# Nanobody substitutions against a Sphingobacterium DUF2007 protein

A methionine on a helix, beside a strand with backbone groups free for hydrogen bonding, marked the site on the DUF2007 domain-containing protein from Sphingobacterium. All structures and outcomes described here were predicted computationally, and none was measured.

Target sequence: MEKGWVKVATYTNELTSEMMKLLLEEQGIPAVLLNKQDSSLKFGRIELFVPEEDVVTAMNYINAENSDQIDED

Starting nanobody: QLQLVESGGGLVQPGGSLRLSCEASGFPPDEFDDAWYRQAPGKQRELVAFIIYKTKLLYADSVKGRFTISRDNAKNTVYLQMNSLRPEDTAIYYCAKINLDAPVQGLKYWGKGTPVTVSS

This is the structural model for those sequences.
Amino acid sequence: MEKGWVKVATYTNELTSEMMKLLLEEQGIPAVLLNKQDSSLKFGRIELFVPEEDVVTAMNYINAENSDQIDED
Amino acid sequence: QLQLVESGGGLVQPGGSLRLSCEASGFPPDEFDDAWYRQAPGKQRELVAFIIYKTKLLYADSVKGRFTISRDNAKNTVYLQMNSLRPEDTAIYYCAKINLDAPVQGLKYWGKGTPVTVSS
């Protein structure tokens, strides 16, 4: 079983990313945010990582929280 | 242009096996990861198998040891081998292409789904 960290989502909103991290931690899933935002730009992004063994579970929580997302055209 | 077409679903008894196929066309070769999702009646669609970084195979705990995702690059086709099927595996199964570098509203593409019913 590999023990690396895996990216499961990307955000442009810091508050949204922090809320998702807290949700995952509440469920017992370790989560780390990596903010790649350049100090001079709005094009940075925040990447959410979880341990490999938690990827599928984490992605399902992320999808459930975004149930109001309009991505089914 | 972009298409995902699932096949292989059907009615099977508990303990049985099915192999789902997903033919993809039009997708850039290195931009998307492959996944299978399922949606049972009255439930949210859930990820069950995932090939991330083109090589790493990940599964939901509920299907580990029973389901296997694989890919045949020559045929641009992704498979889900489902063994030891249980009634709770009953759902519509969707293949998907996912770009995790896109924001939460990012690029996810779905097929039309192939129904699987596990019933005695």
């Amino acid at each position: 079983m590999e023990k690396g960290w895996v990216k499961v989502a990307t955000y442009t909103n810091e508050l949204t990313s922090e809320m998702m991290k807290l949700l995952l931690e509440e469920q017992g899933i370790p989560a780390v945010l990596l903010n790649k935002q350049d100090s001079s730009l709005k094009f940075g992004r925040i990447e959410l990582f979880v341990p490999e063994e938690d990827v599928v579970t984490a992605m399902n929580y992320i999808n459930a929280e975004n149930s109001d997302q309009i991505d089914e055209d | 242009q972009l298409q995902l077409v699932e096949s292989g679903g059907g009615l099977v008894q508990p303990g049985g096996s099915l192999r789902l196929s997903c033919e993809a066309s039009g997708f850039p070769p290195d931009e998307f990861d492959d996944a299978w999702y399922r949606q049972a009646p009255g439930k949210q669609r859930e990820l069950v198998a995932f090939i991330i970084y083109k090589t790493k195979l990940l599964y939901a705990d509920s299907v580990k040891g029973r389901f296997t995702i694989s890919r045949d690059n020559a045929k641009n086709t992704v498979y889900l081998q489902m063994n030891s099927l249980r009634p709770e595996d009953t759902a519509i199964y969707y293949c998907a292409k996912i770009n995790l570098d896109a924001p939460v509203q990012g690029l996810k593409y779905w097929g039309k789904g192939t129904p699987v019913t596990v019933s005695s």

Numbering is sequential along each chain and follows no antibody scheme. Residues belong to the nanobody unless assigned to the target.

At the start, framework L47 and CDR2 F50 lay against that methionine, target M59. Elsewhere in CDR2, I52 met target V6, while K56 and L58 met target E52. CDR3 ran along the target strand from K7 to Y11. Each variant was made from the baseline, the best design up to that point, and compared with it.

## CDR2 and CDR3 along the target strand

Variant 1, I to T at position 52 with G to I at position 106, came out behind in the prediction. I52 had rested on target V6, while G106 had no stable contact. The variant could not be placed reliably on the target, so the effect of a smaller, polar residue at 52 could not be separated from that of added bulk at 106.

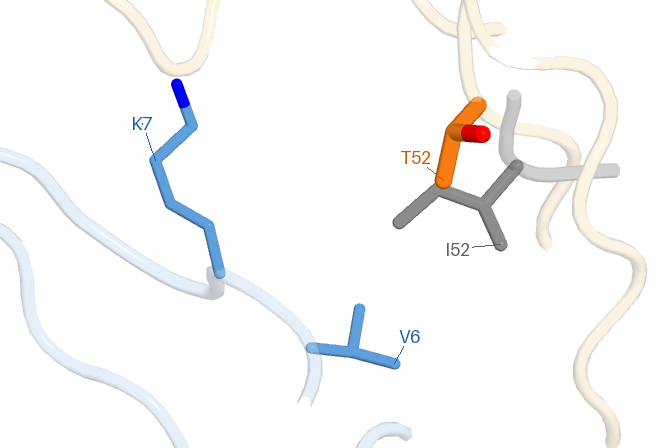
I to T at position 52 near target V6 and K7, with the old side chain gray, the new one orange and target residues blue. In every panel, a dashed line is a polar contact in that particular model; the text goes by what most predictions agree on, which may be fewer bonds.

Variant 2 combined L to W at position 100 with P to N at position 103 and was inferior by the score. L100 had lain against target V8 and hydrogen-bonded through its backbone to target T10; P103 had grazed target T10 and T12. No dependable binding mode emerged. The indole may have been too large, or losing proline may have loosened the loop.

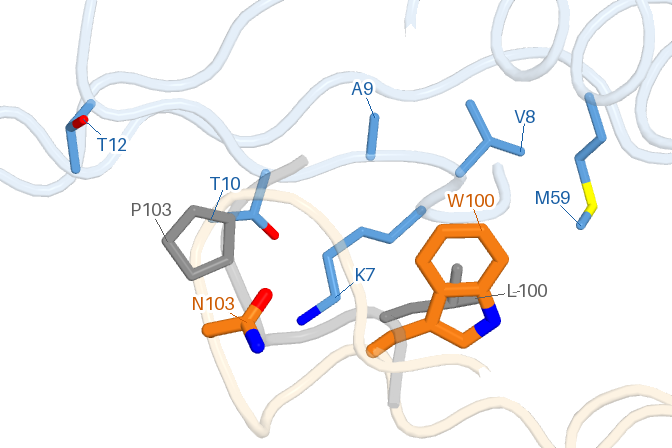
L to W at position 100 and P to N at position 103, with target V8, T10, T12 and M59.

With F to W at position 50 and D to N at position 101, variant 3 fell behind in the prediction. F50 had covered target V55 and M59, and D101 had formed a salt bridge with target K7. A neutral amide cannot keep that charge pairing, but the placement was uncertain and neither substitution was isolated.

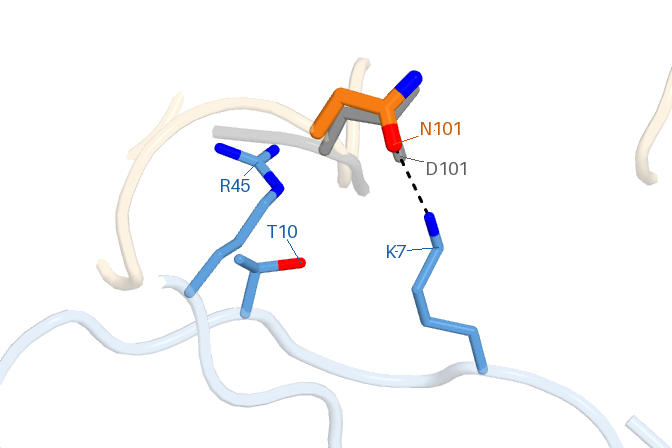
D to N at position 101, with target K7, T10 and R45.

Variant 4, E to P at position 31 with Q to G at position 105, came out ahead in the prediction and became the baseline. Q105 had only brushed target Q69, whereas G105 bonded backbone to backbone with target T10. P103 gained a main-chain hydrogen bond and packing with target T12, although V104 left target Y11 and K108 lost its bond to target N63. Glycine plausibly let the loop pair more closely with the strand. Position 31 made no lasting contact in either form, but an indirect contribution remained possible.

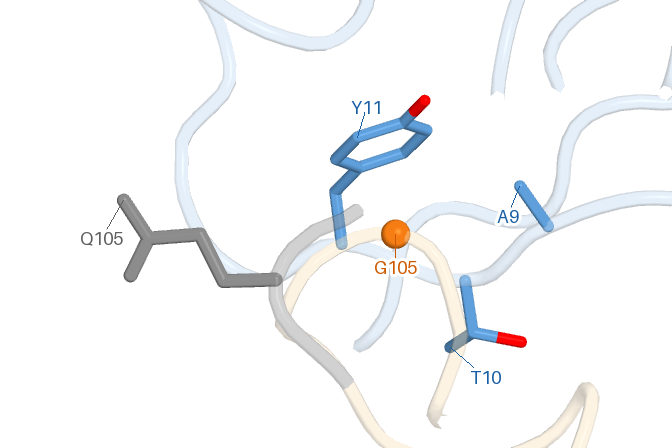
Q to G at position 105, with the old binder laid onto the new pose beside target A9, T10 and Y11.

P to L at position 103 and G to V at position 105 made variant 5 inferior by the score. P103 had lain against target Y11 and T12, and both replaced residues had bonded to the target backbone. The new complex was poorly defined, perhaps because the loop's shape depended on proline's constraint or glycine's freedom.

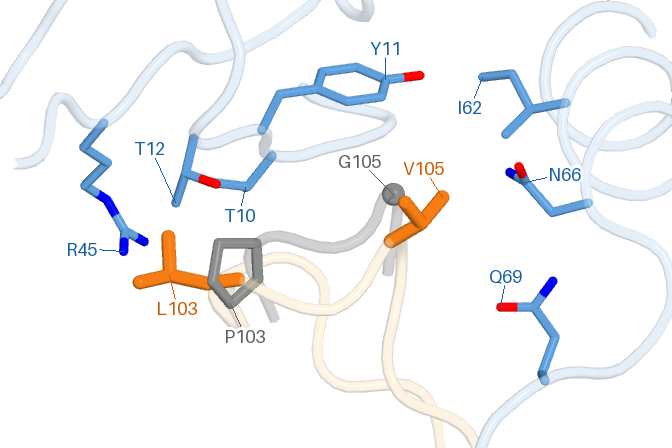
P to L at position 103 and G to V at position 105, with target T10, Y11, T12 and N66.

## The target helix and the neighbouring strand

Variant 6 carried Y to I at position 53 and L to K at position 58, and it came out behind in the prediction. Position 53 lost a faint contact with target K7. K58 formed a salt bridge with target E52 but gave up leucine's packing against target V55, and P103 lost its bond to target T12. An extra charge pair apparently did not repay these losses.

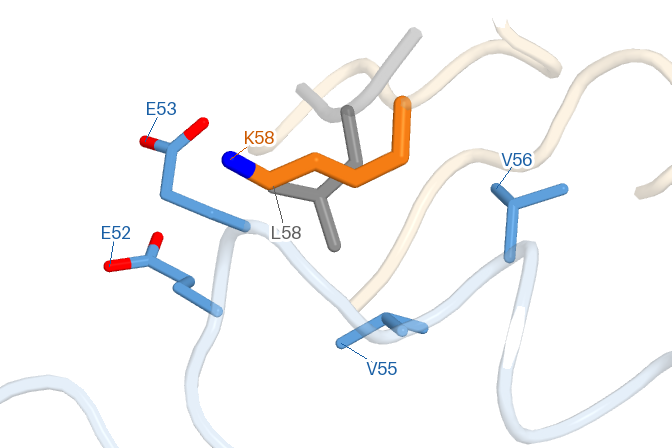
L to K at position 58, with target E52, E53, V55 and V56.

Variant 7, L to I at position 100 with V to P at position 104, was about level by the score and was not kept. I100 preserved leucine's contacts with target V8 and T10 and also reached target K7. P104, which has no amide hydrogen, traded a backbone bond to target T10 for packing against target Y11, and P103 lost its bond to target T12. Gains and losses may have cancelled.

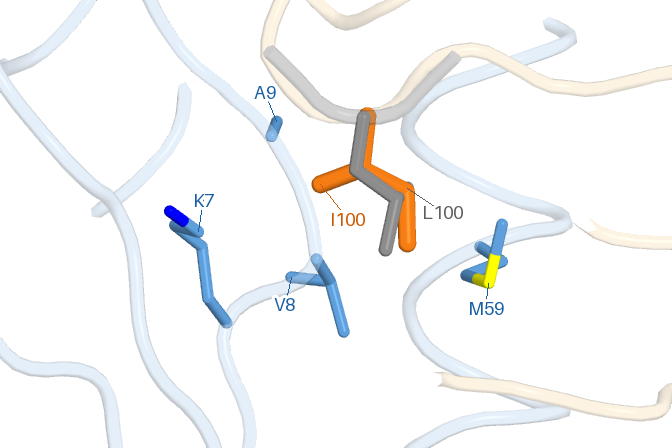
L to I at position 100, with target K7, V8, A9 and M59.

F to W at position 50 and G to Y at position 105 put variant 8 far behind in the prediction. F50 had fitted against target V55 and M59, and G105 had bonded to target T10. Enlarging both may have disturbed helix and strand contacts together, although no reliable structure was available to show this.

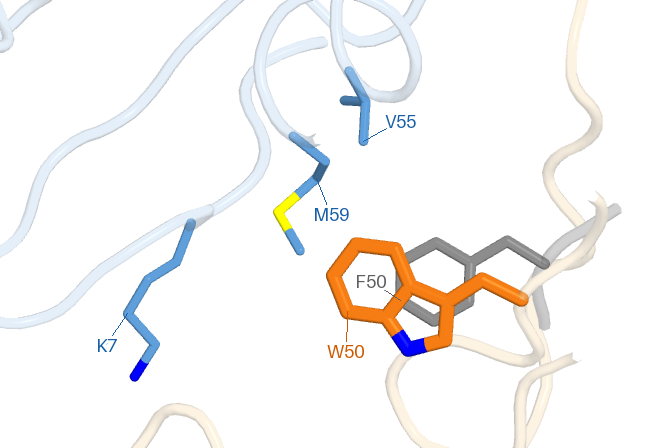
F to W at position 50, with target K7, V55 and M59.

Variant 9, L to Y at position 100 with G to S at position 105, was inferior by the score. Both original residues had paired with the backbone of target T10, and the variant found no settled orientation. Tyrosine may have suited the aliphatic surface at target V8 poorly, though serine could also have contributed.

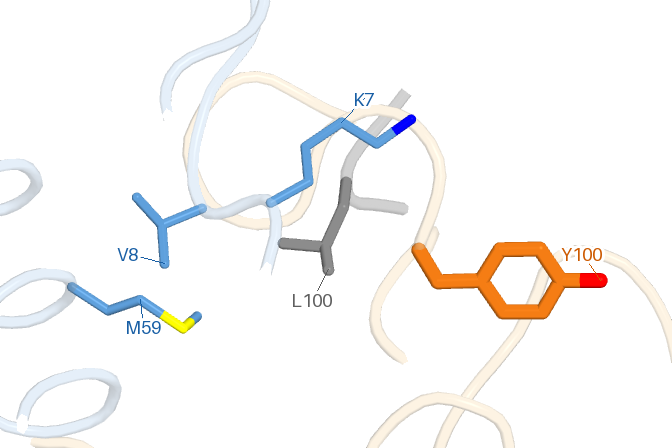
L to Y at position 100, with target K7, V8 and M59.

With L to V at position 100 and P to T at position 103, variant 10 came out behind in the prediction. Its position on the target was unresolved. Valine may have been too short to replace leucine against target V8, while threonine removed the ring that had met target Y11 and T12.

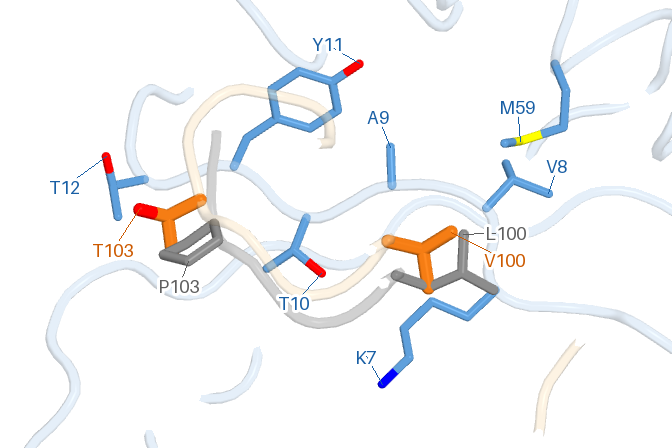
L to V at position 100 and P to T at position 103, with target V8, T10, Y11 and T12.

Variant 11 paired K to N at position 56 with G to F at position 105 and proved inferior by the score. The salt bridge from position 56 to target E52 dwindled to a glancing contact. F105 reached target N66, but the backbone bonds from 105 to target T10 and from 103 to target T12 disappeared. An aromatic ring could thus be accommodated, seemingly at the expense of strand pairing.

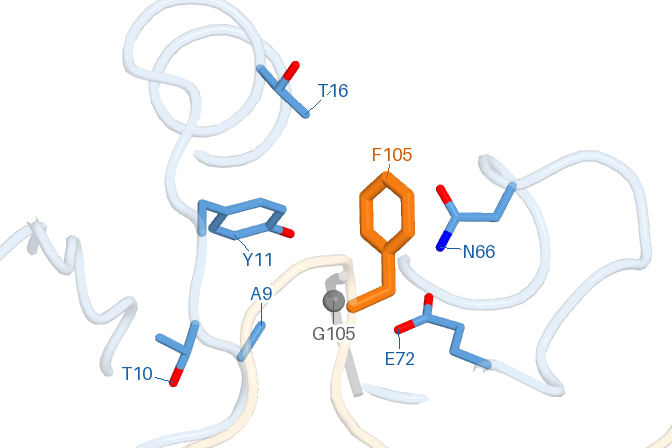
G to F at position 105, with target A9, T10, Y11 and N66.

K to L at position 56 and G to S at position 106 left variant 12 roughly even in the prediction, and the baseline stood. L56 stayed against target E52 without a salt bridge. Position 106 lost its slight contact with target T10, and P103 its packing against target T12. The charge at 56 therefore appeared dispensable.

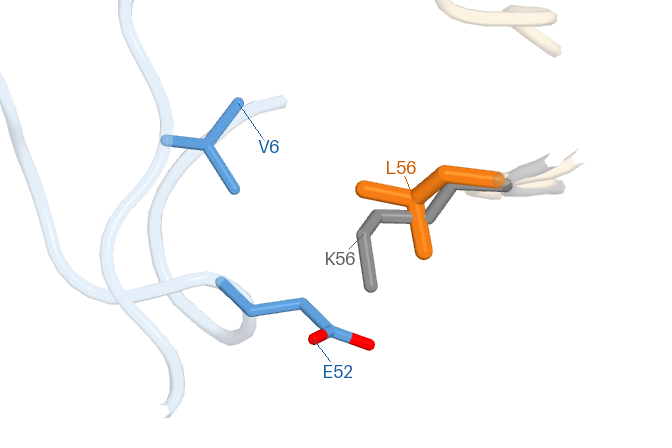
K to L at position 56, with target V6 and E52.

Variant 13, I to D at position 98 with L to Y at position 100, was far inferior by the score. I98 had leaned on target M59 and L100 on target V8. No trustworthy arrangement was found for the variant. A carboxylate is costly to bury against methionine, which probably added to any difficulty with tyrosine.

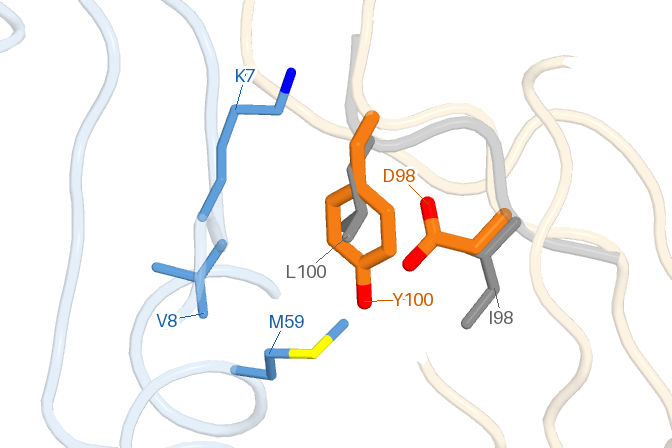
I to D at position 98 and L to Y at position 100, with target K7, V8 and M59.

Variant 14 joined L to K at position 58 with L to Y at position 100 and came out far behind in the prediction. L58 had covered target E52 and V55, and L100 target V8. The binding mode became uncertain, possibly because nonpolar packing suffered on helix and strand at once.

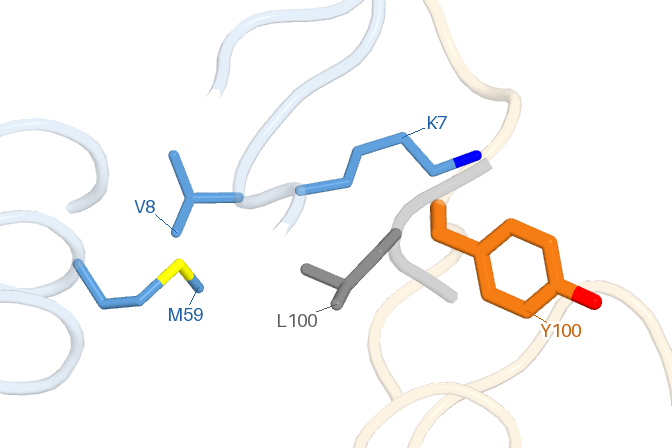
L to Y at position 100, beside target K7, V8 and M59.

With P to V at position 28 and K to L at position 56, variant 15 was about equal by the score and was not carried forward. Position 28 had no persistent contact before or after. L56 again kept packing against target E52 without the salt bridge, and P103 lost its bond to target T12, suggesting that neither interaction was essential.

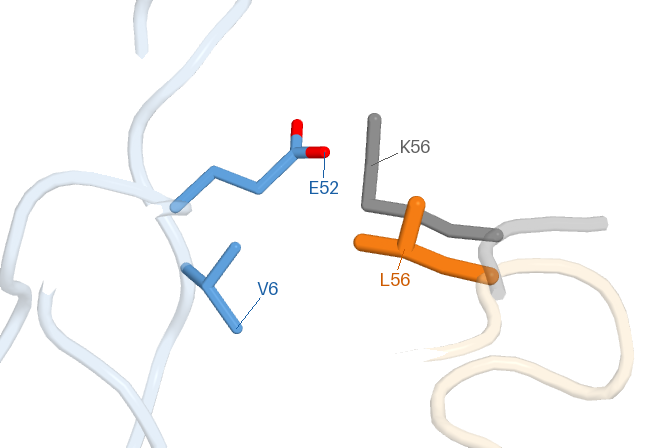
K to L at position 56, beside target V6 and E52.

## CDR3 and CDR2 around the methionine

Variant 16, V to Y at position 104 with G to P at position 106, came out far ahead in the prediction and became the baseline. Where G106 had skimmed target T10, P106 nestled against target A9, M59 and I62, spanning strand and helix. The nanobody shifted, bringing L100 onto target M59 and Y53 onto target K7, and D101 no longer sat near the like charge of target E47.

Y104 lost valine's backbone bond to target T10 and made only light contacts, and P103 lost packing against target T12. Proline, which adds nonpolar surface while stiffening a loop, was therefore the likelier source of the gain, although the substitutions were not separated here.

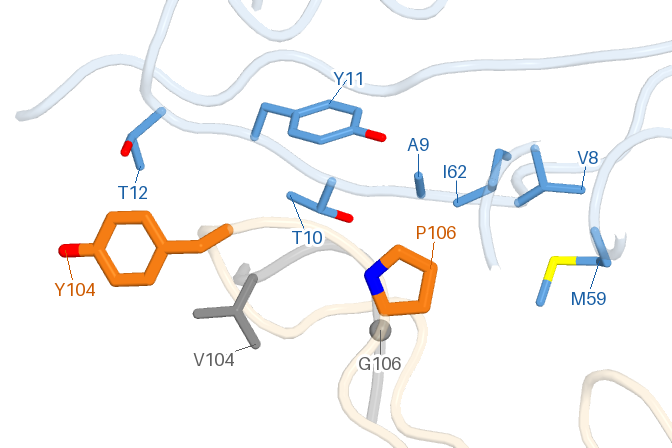
G to P at position 106 and V to Y at position 104, with target A9, T10, Y11, M59 and I62.

F to W at position 50 and K to L at position 108 rendered variant 17 inferior by the score. F50 now touched only target V55, and W50 added target M59, while L100 gained target K7. L108 remained against target N63 but lost lysine's hydrogen bond to it. These contacts did not clearly explain the decline.

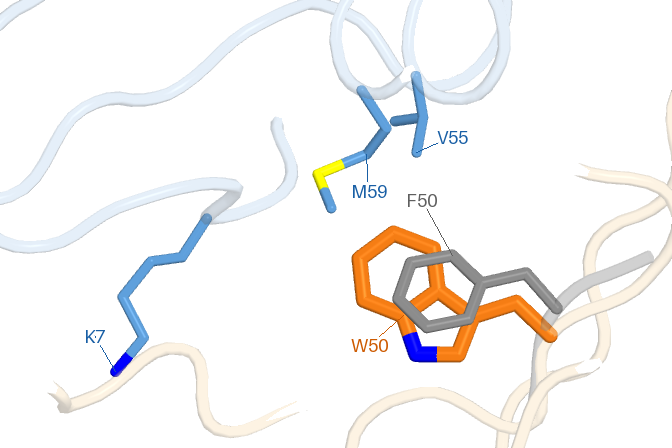
F to W at position 50, beside target K7, V55 and M59.

Variant 18, K to L at position 56 with P to G at position 106, fell behind in the prediction. L56 kept packing against target E52 without the salt bridge, but G106 abandoned target A9, M59 and I62. D101 returned to the vicinity of target E47, and Y104 gained a backbone bond to target T10 as P103 lost its own to target T12. Since L56 had been tolerated earlier, this reversal supported a leading role for P106.

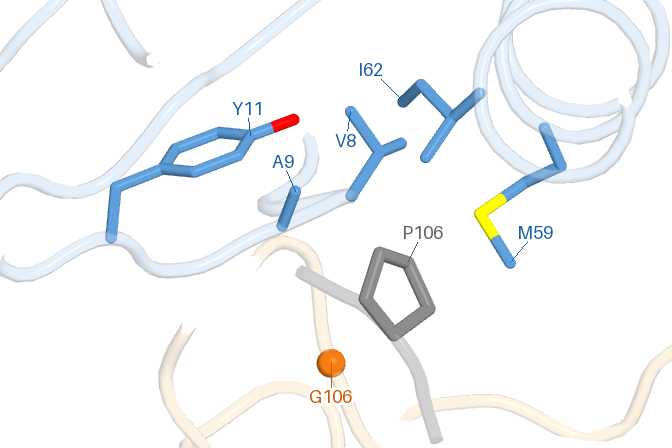
P to G at position 106, with target V8, A9, Y11, M59 and I62.

With K to L at position 56 and K to I at position 108, variant 19 was superior by the score, and both substitutions were kept. L56 lay against target E52 with no salt bridge. I108 only grazed target N63, to which lysine had hydrogen-bonded, and Y53 moved its packing from target K7 to target V6. The lost polar contacts were evidently expendable, but the contacts offered no clear reason for the gain.

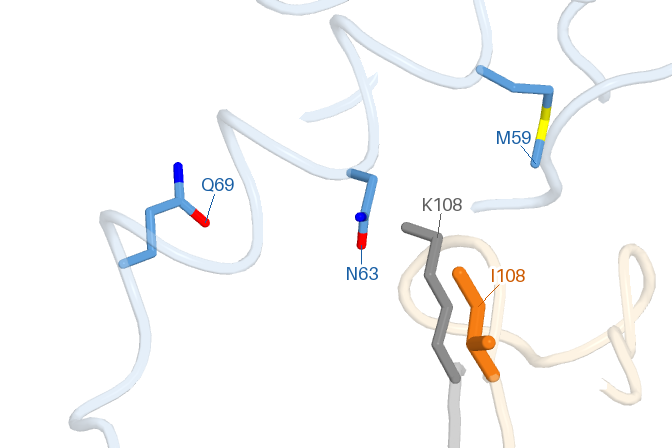
K to I at position 108, with target M59, N63 and Q69.

## The whole interface

Variant 19 was the best design overall, far ahead of the start in the prediction and with a confidently modelled interface. It carried P31 and G105 from variant 4, Y104 and P106 from variant 16, and its own L56 and I108.

Final nanobody: QLQLVESGGGLVQPGGSLRLSCEASGFPPDPFDDAWYRQAPGKQRELVAFIIYKTLLLYADSVKGRFTISRDNAKNTVYLQMNSLRPEDTAIYYCAKINLDAPYGPLIYWGKGTPVTVSS

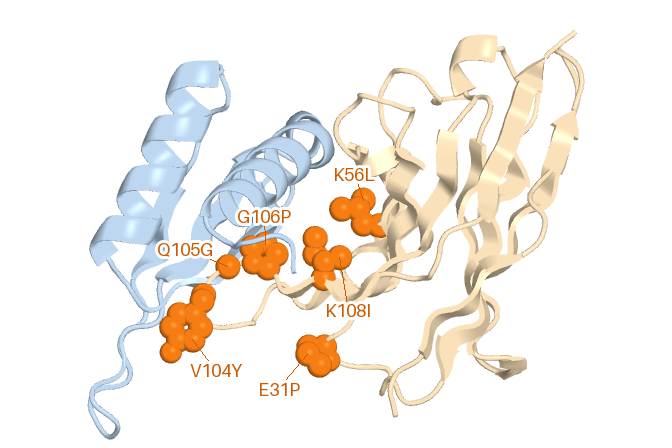
The final complex, with the target pale blue, the binder pale orange and side chains that differ from the start as orange spheres.

The predictions favored nonpolar side chains around target M59, supplied by L47, I98, L100 and P106, with F50 and L58 covering target V55. Proline at 106 had the best support, from both its introduction and its reversal. Along the strand, they favored backbone pairing of L100 and G105 with target T10 and of P103 with target T12. Acidic D101 paired with target K7, whose backbone also hydrogen-bonded to Y53. Positions 56 and 108 did not need a charge, and position 100 tolerated isoleucine.

Because substitutions came in pairs, the cautions rest on combined outcomes. The predictions disfavored variants with aromatics or valine at 100, tryptophan at 50, lysine at 58, aspartate at 98, or any tested replacement of P103 or G105. They favored a CDR3 that kept its backbone close to the target strand and presented proline and medium-sized aliphatic side chains to the methionine.